# Side-chain swaps in a minibinder against an SCP2 domain-containing protein

The target is an SCP2 domain-containing protein from Chloroflexota.

Target sequence: MSIPFATPEWVAAFKDAINASAAYREAAKTWEGDFWFIVEPEAGQPDRERKLMYLDLWHGECREAFLAQDESERNPEFRIWAPAKNWRRVINREIDPIKALMTNQLRLKGNFAKIMRSVRAAQELVLCAASVPTQFD

Starting binder: QSEKEELLEELEDLEEQLQLFREILEEVMEEMEEEAEENEEESEEYEEKRYMMEYMMQIYREMKEEYEEFKEEFMEKFQ

In silico complex, binder last:
């Protein structure tokens, strides 16, 4: 059974996958930083609202994760945004997450160098997302 | 026209991103050289930096090739 991407259930499953991953825990053991992961509406659906996924990533664990209603609910250190198609390509491992950031297929606001020094953590985070049985649309 | 200005801005953005990437690679290479001089080449920290270097070098090569192609096409079009 697949879970629709960027729903409350999906974010909960993603959090569980992160916290169950020994590989992520090791790769991200020194990471300190929280995120907005934002799914922008597709061009053919401009009336749909953005999906705001908050994740608090700290020392190899995800301490909090939820789908927010607006950006005022948290003020994270990082914001990454892209259309669902680009998130699908990254999660399905069709494009490397660091290359996606370098080519603006994922847009970033935050300290890019900090993320670049955590490439193994970024790879393992993507593997955690890929482990969630996901329905994209 | 504005097409040239937009493409030039994209080219400049790519240059900045490549420069930032190269600076990070140089910093990591210097750290690895210091660890090797201190005979810590077998440490887990050194091995993680080696992995990071190989990974980042692969991405850098791909990005640089794409940048050079974009730059060449821009120069042929707007010479």
């Amino acid at each position: 059974m697949s879970i629709p991407f960027a729903t409350p259930e999906w974010v909960a499953a993603f959090k569980d996958a992160i916290n169950a991953s020994a590989a992520y825990r090791e790769a991200a053991k020194t990471w300190e930083g929280d995120f907005w992961f934002i799914v922008e509406p597709e061009a053919g659906q401009p009336d749909r609202e953005r999906k705001l996924m908050y994740l608090d990533l700290w020392h190899g664990e995800c301490r909090e994760a939820f789908l927010a209603q607006d950006e005022s609910e948290r003020n994270p250190e990082f914001r990454i945004w892209a259309p669902a198609k680009n998130w699908r390509r990254v999660i399905n491992r069709e494009i490397d997450p660091i290359k996606a950031l370098m080519t603006n297929q994922l847009r970033l606001k935050g300290n890019f160098a900090k993320i670049m020094r955590s490439v193994r953590a970024a790879q393992e985070l993507v593997l955690c997302a890929a482990s969630v049985p996901t329905q994209f649309d | 026209q504005s097409e040239k200005e937009e493409l030039l801005e994209e080219l400049e953005d790519l240059e900045e991103q490549l420069q930032l990437f190269r600076e990070i690679l140089e910093e990591v290479m210097e750290e690895m050289e210091e660890e090797a001089e201190e005979n810590e080449e077998e440490s887990e920290e050194y091995e993680e930096k080696r992995y990071m270097m190989e990974y980042m070098m692969q991405i850098y090569r791909e990005m640089k090739e794409e940048y050079e192609e974009f730059k060449e096409e821009f120069m042929e079009k707007f010479q």

All structures and all effects of sequence changes are computed predictions, not measurements.

## M63T

Q: Does M63T, in the binder's second helix, weaken or strengthen predicted binding?

A: It strengthens it greatly. The starting design has no reliable placement, whereas this variant docks with T63 against target M102. The shorter side chain may let the helix settle closer. This becomes the baseline, the design on which further swaps are made.

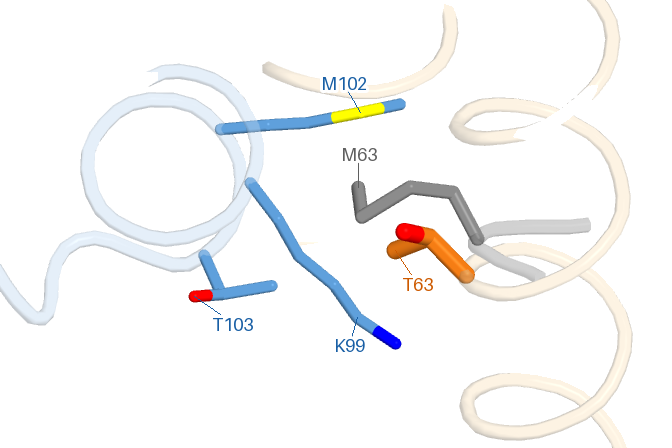
M63T, old side chain gray and new orange, with target K99, M102 and T103 in blue. Each close-up shows one of several predicted models, with close polar atoms joined by dashes; a bond that most other predictions lack is treated as absent in the text.

## I59E

Q: Predict the consequence of I59E, in helix 2, for target engagement.

A: Probably much weaker engagement. Binder I59 rests against target D96, K99 and M102; with glutamate, no convincing complex forms. Burying a negative charge near D96 is a likely cause. I59 stays.

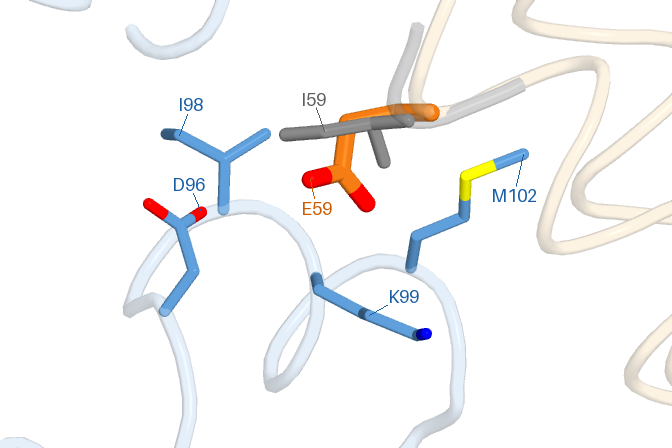
I59E overlaid on the baseline pose, with target D96, I98, K99 and M102.

## F21H

Q: Tell me plainly whether F21H, in helix 1, helps or harms predicted binding.

A: It harms it badly. Binder F21 lies on the target's hydrophobic I98, M102 and M116. Polar histidine presumably suits that patch poorly, and docking becomes uncertain. F21 stays.

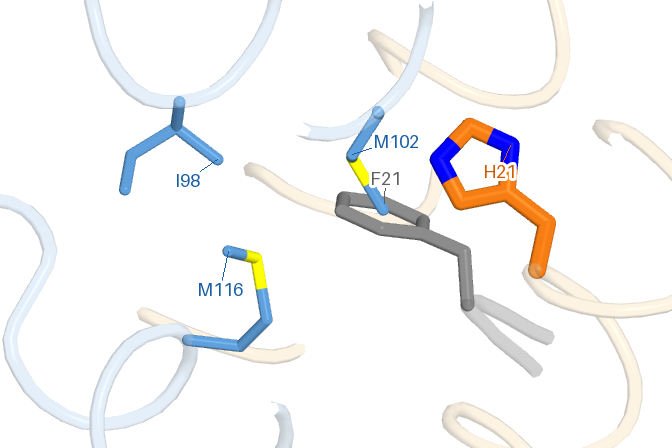
F21H with target I98, M102 and M116.

## Y51F

Q: Does Y51F, in helix 2, do anything to binding at all?

A: Not really; it is predicted to be neutral. Removing the hydroxyl costs a hydrogen bond to target Q123, but the ring still meets R120 and adds V119. That bond appears dispensable. The baseline is unchanged.

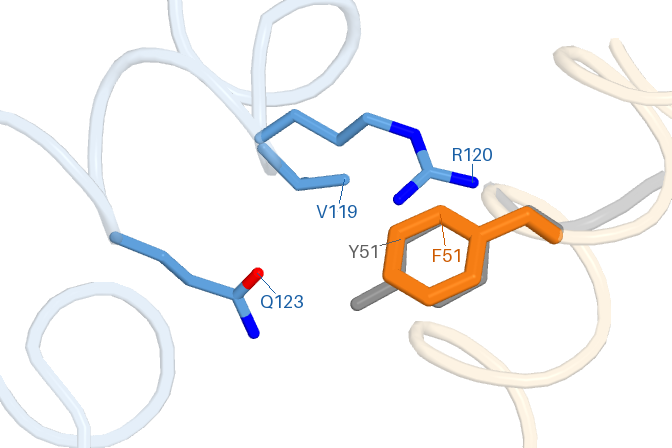
Y51F with target V119, R120 and Q123.

## E27R

Q: Predict the direction in which E27R, in helix 1, shifts affinity.

A: Neither direction; affinity is likely unchanged. Binder E27 forms a salt bridge with target R117, while arginine finds no lasting partner. The bridge seems to add little, perhaps because water competes for its charges. E27 stays.

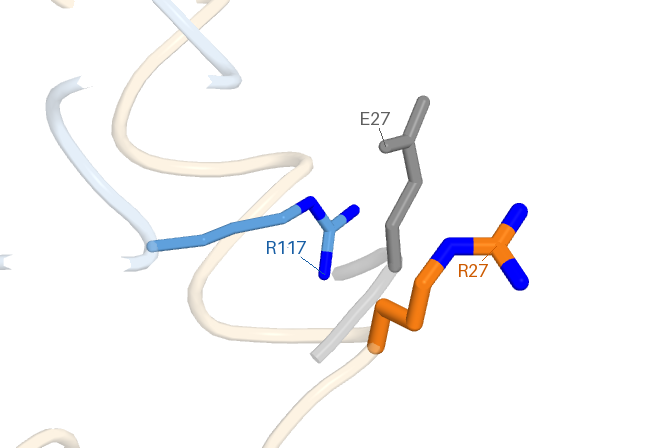
E27R with target R117.

## D13R, Q17L, E48K and Y51L

Q: Do D13R and Q17L in helix 1, with E48K and Y51L in helix 2, weaken or strengthen predicted binding?

A: They weaken it sharply, leaving no dependable pose. In the baseline, binder D13 grazes target N104 and R107, and binder Q17 hydrogen-bonds to target L101's backbone. Binder E48 and Y51 both lean on target R120. Lost polar bonds or added positive charge near these arginines could be responsible. None is kept.

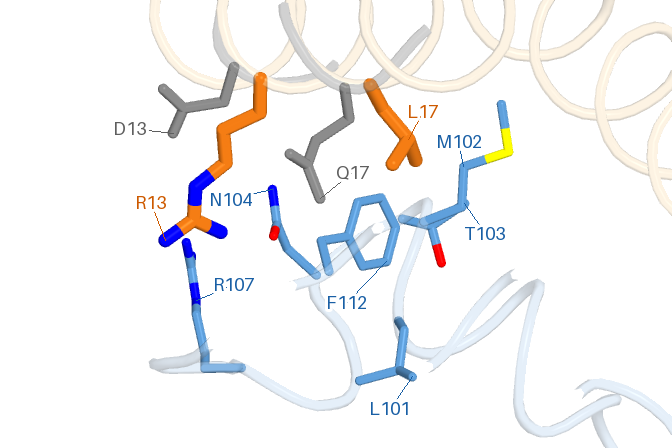
Q17L and D13R overlaid on the baseline pose, with target L101, M102, N104 and R107.

## E48K

Q: Predict the consequence of E48K alone for target engagement.

A: Probably far weaker engagement. Binder E48 forms a salt bridge with target R120, which lysine would presumably repel, and the variant has no clear placement. This swap could account for the preceding loss, though that does not clear the other three. E48 stays.

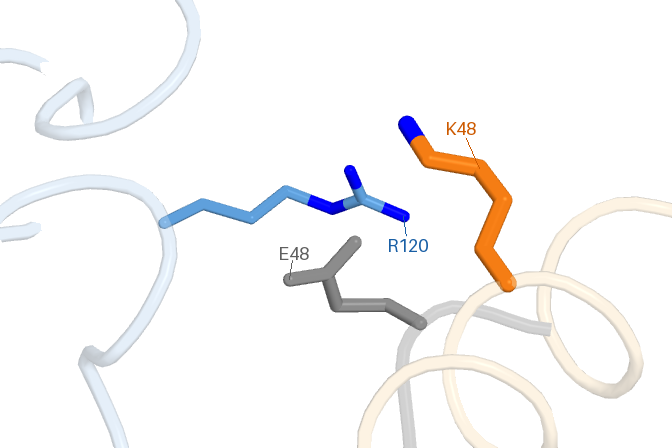
E48K overlaid on the baseline pose, with target R120.

## M52E

Q: Tell me plainly whether M52E, in helix 2, helps or harms predicted binding.

A: It helps. Methionine touches target R117 and V119; glutamate keeps only V119, but its charge may suit a stretch bearing R117 and R120. Elsewhere, binder E10 gains a salt bridge to target R107, and binder Q17 a hydrogen bond to target M102's backbone. M52E joins the baseline.

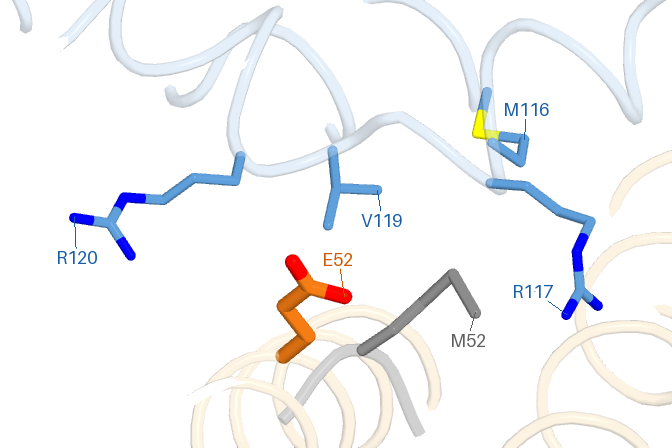
M52E with target M116, R117, V119 and R120.

## I24V

Q: Does I24V, in helix 1, do anything to binding at all?

A: Yes, it is predicted to strengthen it. Valine retains target A113 and M116 and also meets R117. Being one carbon smaller may permit a closer fit. I24V is carried forward.

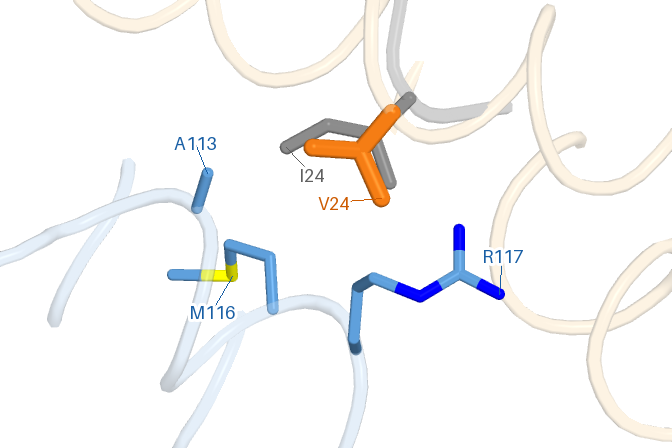
I24V with target A113, M116 and R117.

## Q17N, L18R, L20Q and I59D

Q: Predict the direction in which Q17N, L18R and L20Q in helix 1, plus I59D, shift affinity.

A: Downward; affinity likely drops steeply. Binder N17 and Q20 largely preserve the old contacts. However, R18 only brushes target M102, where leucine nestled, and D59 puts its negative charge near target D96. These two are the likelier causes, the latter echoing I59E, but neither is isolated. The baseline stands.

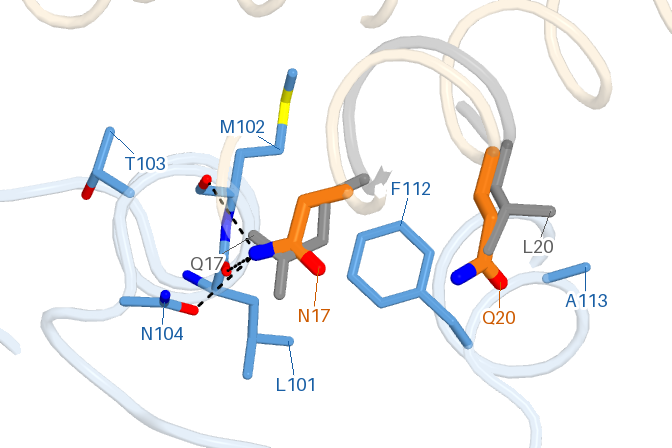
Q17N and L20Q with target L101, M102, N104 and F112.

## D13A, L14I, L20Q and E48I

Q: Do D13A, L14I and L20Q in helix 1, plus E48I, weaken or strengthen predicted binding?

A: Neither; it's steady. Binder position 13 remains peripheral, while I14 and Q20 keep target T103 and F112, respectively. Binder I48 replaces the salt bridge to target R120 with packing, suggesting that E48K suffers more from its positive charge than from the missing bridge. None is kept.

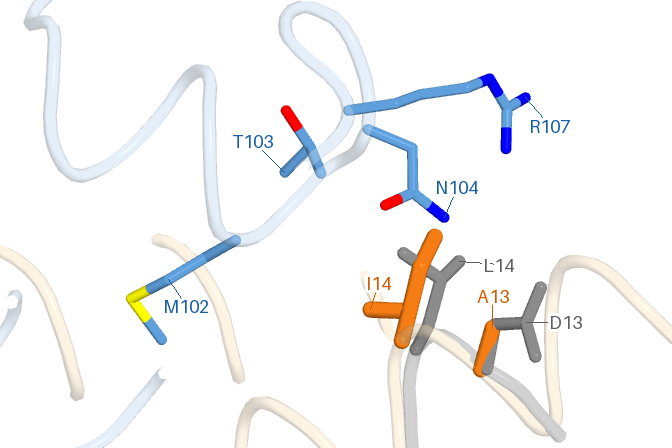
L14I and D13A with target M102, T103, N104 and R107.

## Q17N, L20G, Y55L and M56Q

Q: Predict the consequence for target engagement of Q17N and L20G, plus Y55L and M56Q in helix 2.

A: Probably no change. Binder N17 keeps the backbone bond to target M102, while G20 gives up target F112. Binder L55 leaves tyrosine's target partners D96, I98 and Q123, keeping V119 and adding R120. Binder Q56 trades packing on target V119 for a bond to M116's backbone. Gains and losses may cancel, and the baseline stands.

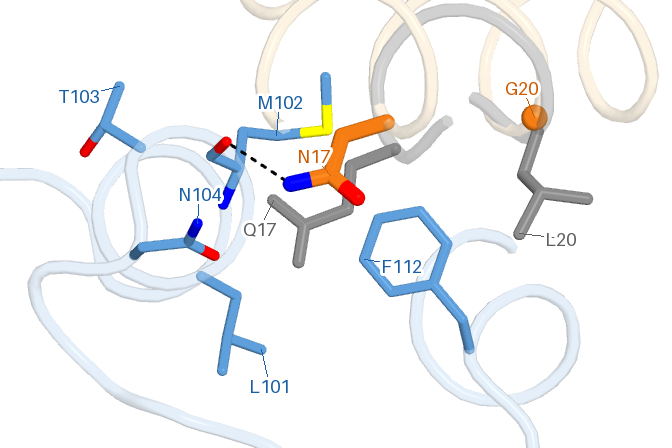
Q17N and L20G with target L101, M102, N104 and F112.

## D13A, L14M, Q17N and Y55L

Q: Tell me plainly whether D13A, L14M, Q17N and Y55L together help or harm predicted binding.

A: They help. Binder A13 skims target N104, binder M14 retains target T103, and N17 and L55 behave as in the preceding variant. Binder L20 moves from target F112 to M116, and binder E48 gains a salt bridge to target K29. Only L14M is new, but the combination differs too, and the contacts single out no cause. All four enter the baseline.

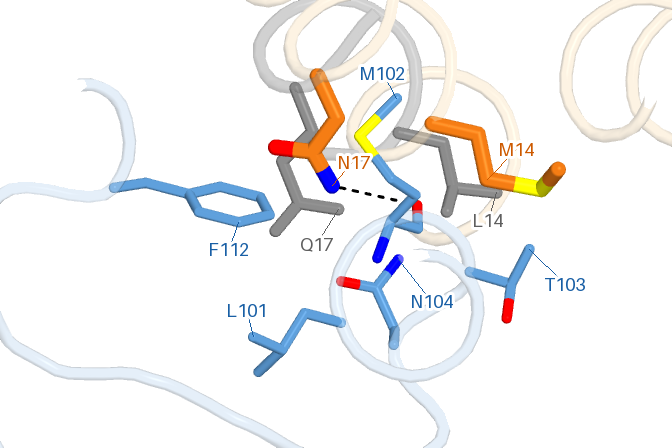
Q17N and L14M with target M102, T103, N104 and F112.

## L18V, V28T, L55M and E66A

Q: Do L18V and V28T in helix 1, with L55M and E66A in helix 2, do anything to binding at all?

A: Yes, they are predicted to weaken it greatly. Shorter V18 scarcely reaches target M102, and A66 loses glutamate's packing and salt bridge with target K99. Either loss may matter. Binder T28 swaps packing for a hydrogen bond at target R117, and binder M55 keeps leucine's partners. None is kept.

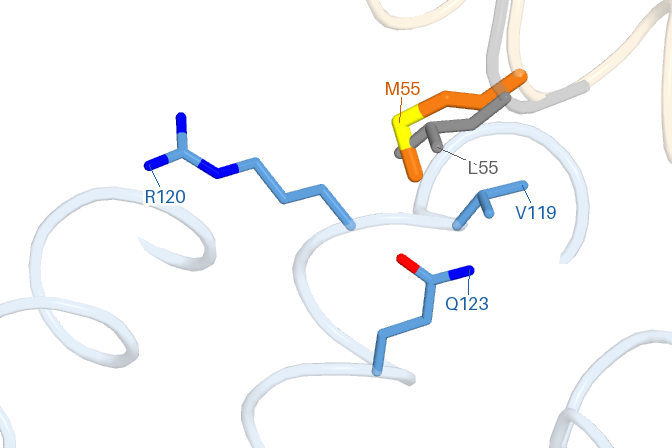
L55M with target V119, R120 and Q123.

## E10D, L20M, E52R and E62Q

Q: Predict the direction in which E10D and L20M in helix 1, with E52R and E62Q in helix 2, shift affinity.

A: Downward; affinity likely falls a long way. In this baseline, binder E52 hydrogen-bonds to the backbone of target S118, V119 and R120. Arginine cannot accept those bonds and brings positive charge near target R117. It is the leading suspect, though binder Q62 also loses a salt bridge to target K99. Binder D10 stays marginal, and M20 contacts target F112 instead of M116. The baseline stands.

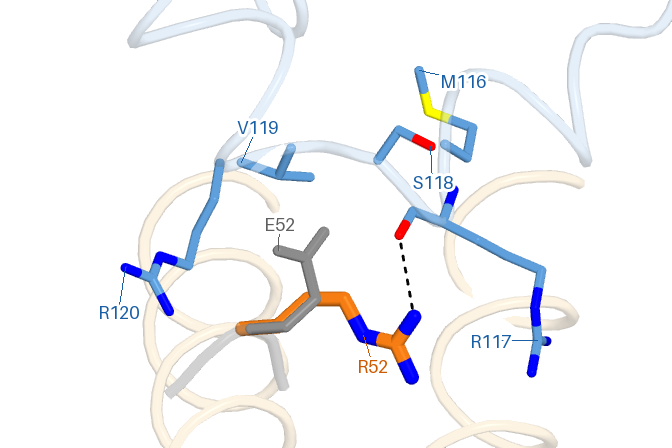
E52R with target R117, S118, V119 and R120.

## F21L

Q: Does F21L weaken or strengthen predicted binding?

A: Neither; it holds about level. Leucine covers target M102 and M116 as phenylalanine does. Together with F21H, this suggests that hydrophobicity matters here more than a ring. F21 stays.

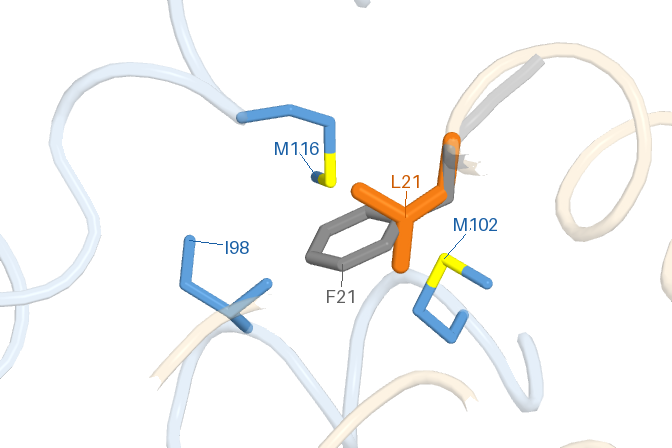
F21L with target I98, M102 and M116.

## L20F, F21L, E48A and E66G

Q: Predict the consequence of L20F, F21L, E48A and E66G for target engagement.

A: Probably much weaker engagement. Binder position 20 shifts from target M116 to F112 and A113, while binder L21 keeps its partners. A48 and G66 lose salt bridges to target K29 and K99, respectively, and glycine may also loosen the helix. Both variants lacking binder E66 fare badly, which implicates it without isolating it. None is kept.

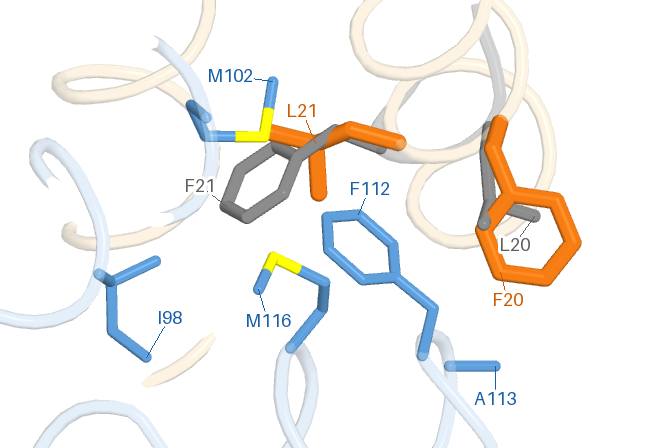
F21L and L20F with target M102, F112, A113 and M116.

## Y51W

Q: Tell me plainly whether Y51W helps or harms predicted binding.

A: Neither, really. Tryptophan lies against target R120 as tyrosine does, so the larger ring seems to add nothing. Y51 stays.

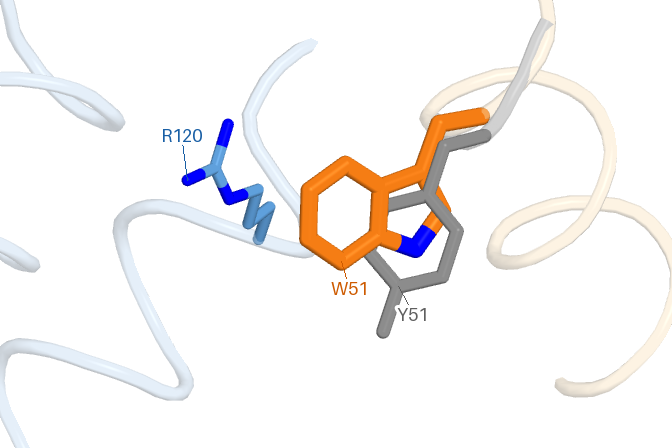
Y51W with target R120.

## The design with D13A, L14M, Q17N, I24V, M52E, Y55L and M63T

The last baseline is the best design overall, predicted to bind far better than the start.

Final binder: QSEKEELLEELEAMEENLQLFREVLEEVMEEMEEEAEENEEESEEYEEKRYEMELMMQIYRETKEEYEEFKEEFMEKFQ

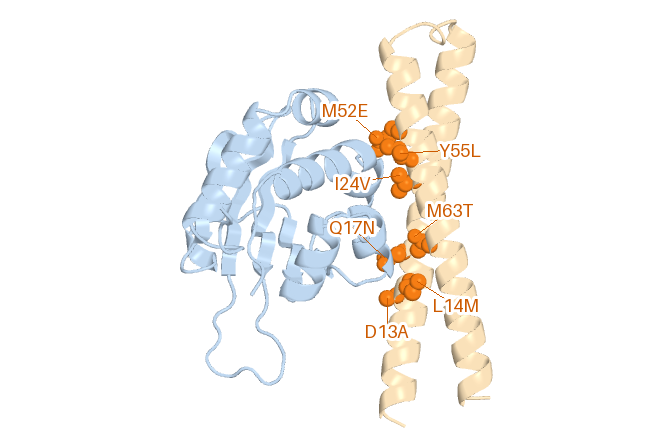
The final complex, target pale blue and binder pale orange, with side chains changed from the start as orange spheres.

## What this target wants from a binder

The predictions favor a hydrophobic core: phenylalanine or leucine at binder position 21 against target M102 and M116, and isoleucine at 59 against target D96, I98 and V119. Compact residues suit its flanks, with threonine at 63 on target M102 and valine at 24 on target A113, M116 and R117. Glutamate is favored at 52, facing the target backbone from S118 to R120.

Grouped swaps give less certain support to binder M14, N17, L18 and L55, and to E62 and E66 opposite target K99. Binder position 51 accepts each aromatic tried, 27 tolerates charge reversal, and 20 appears permissive.

The predictions argue against histidine at 21, an acid at 59 and lysine at 48. More tentatively, they warn against arginine at 52 and against replacing binder L18 or E66.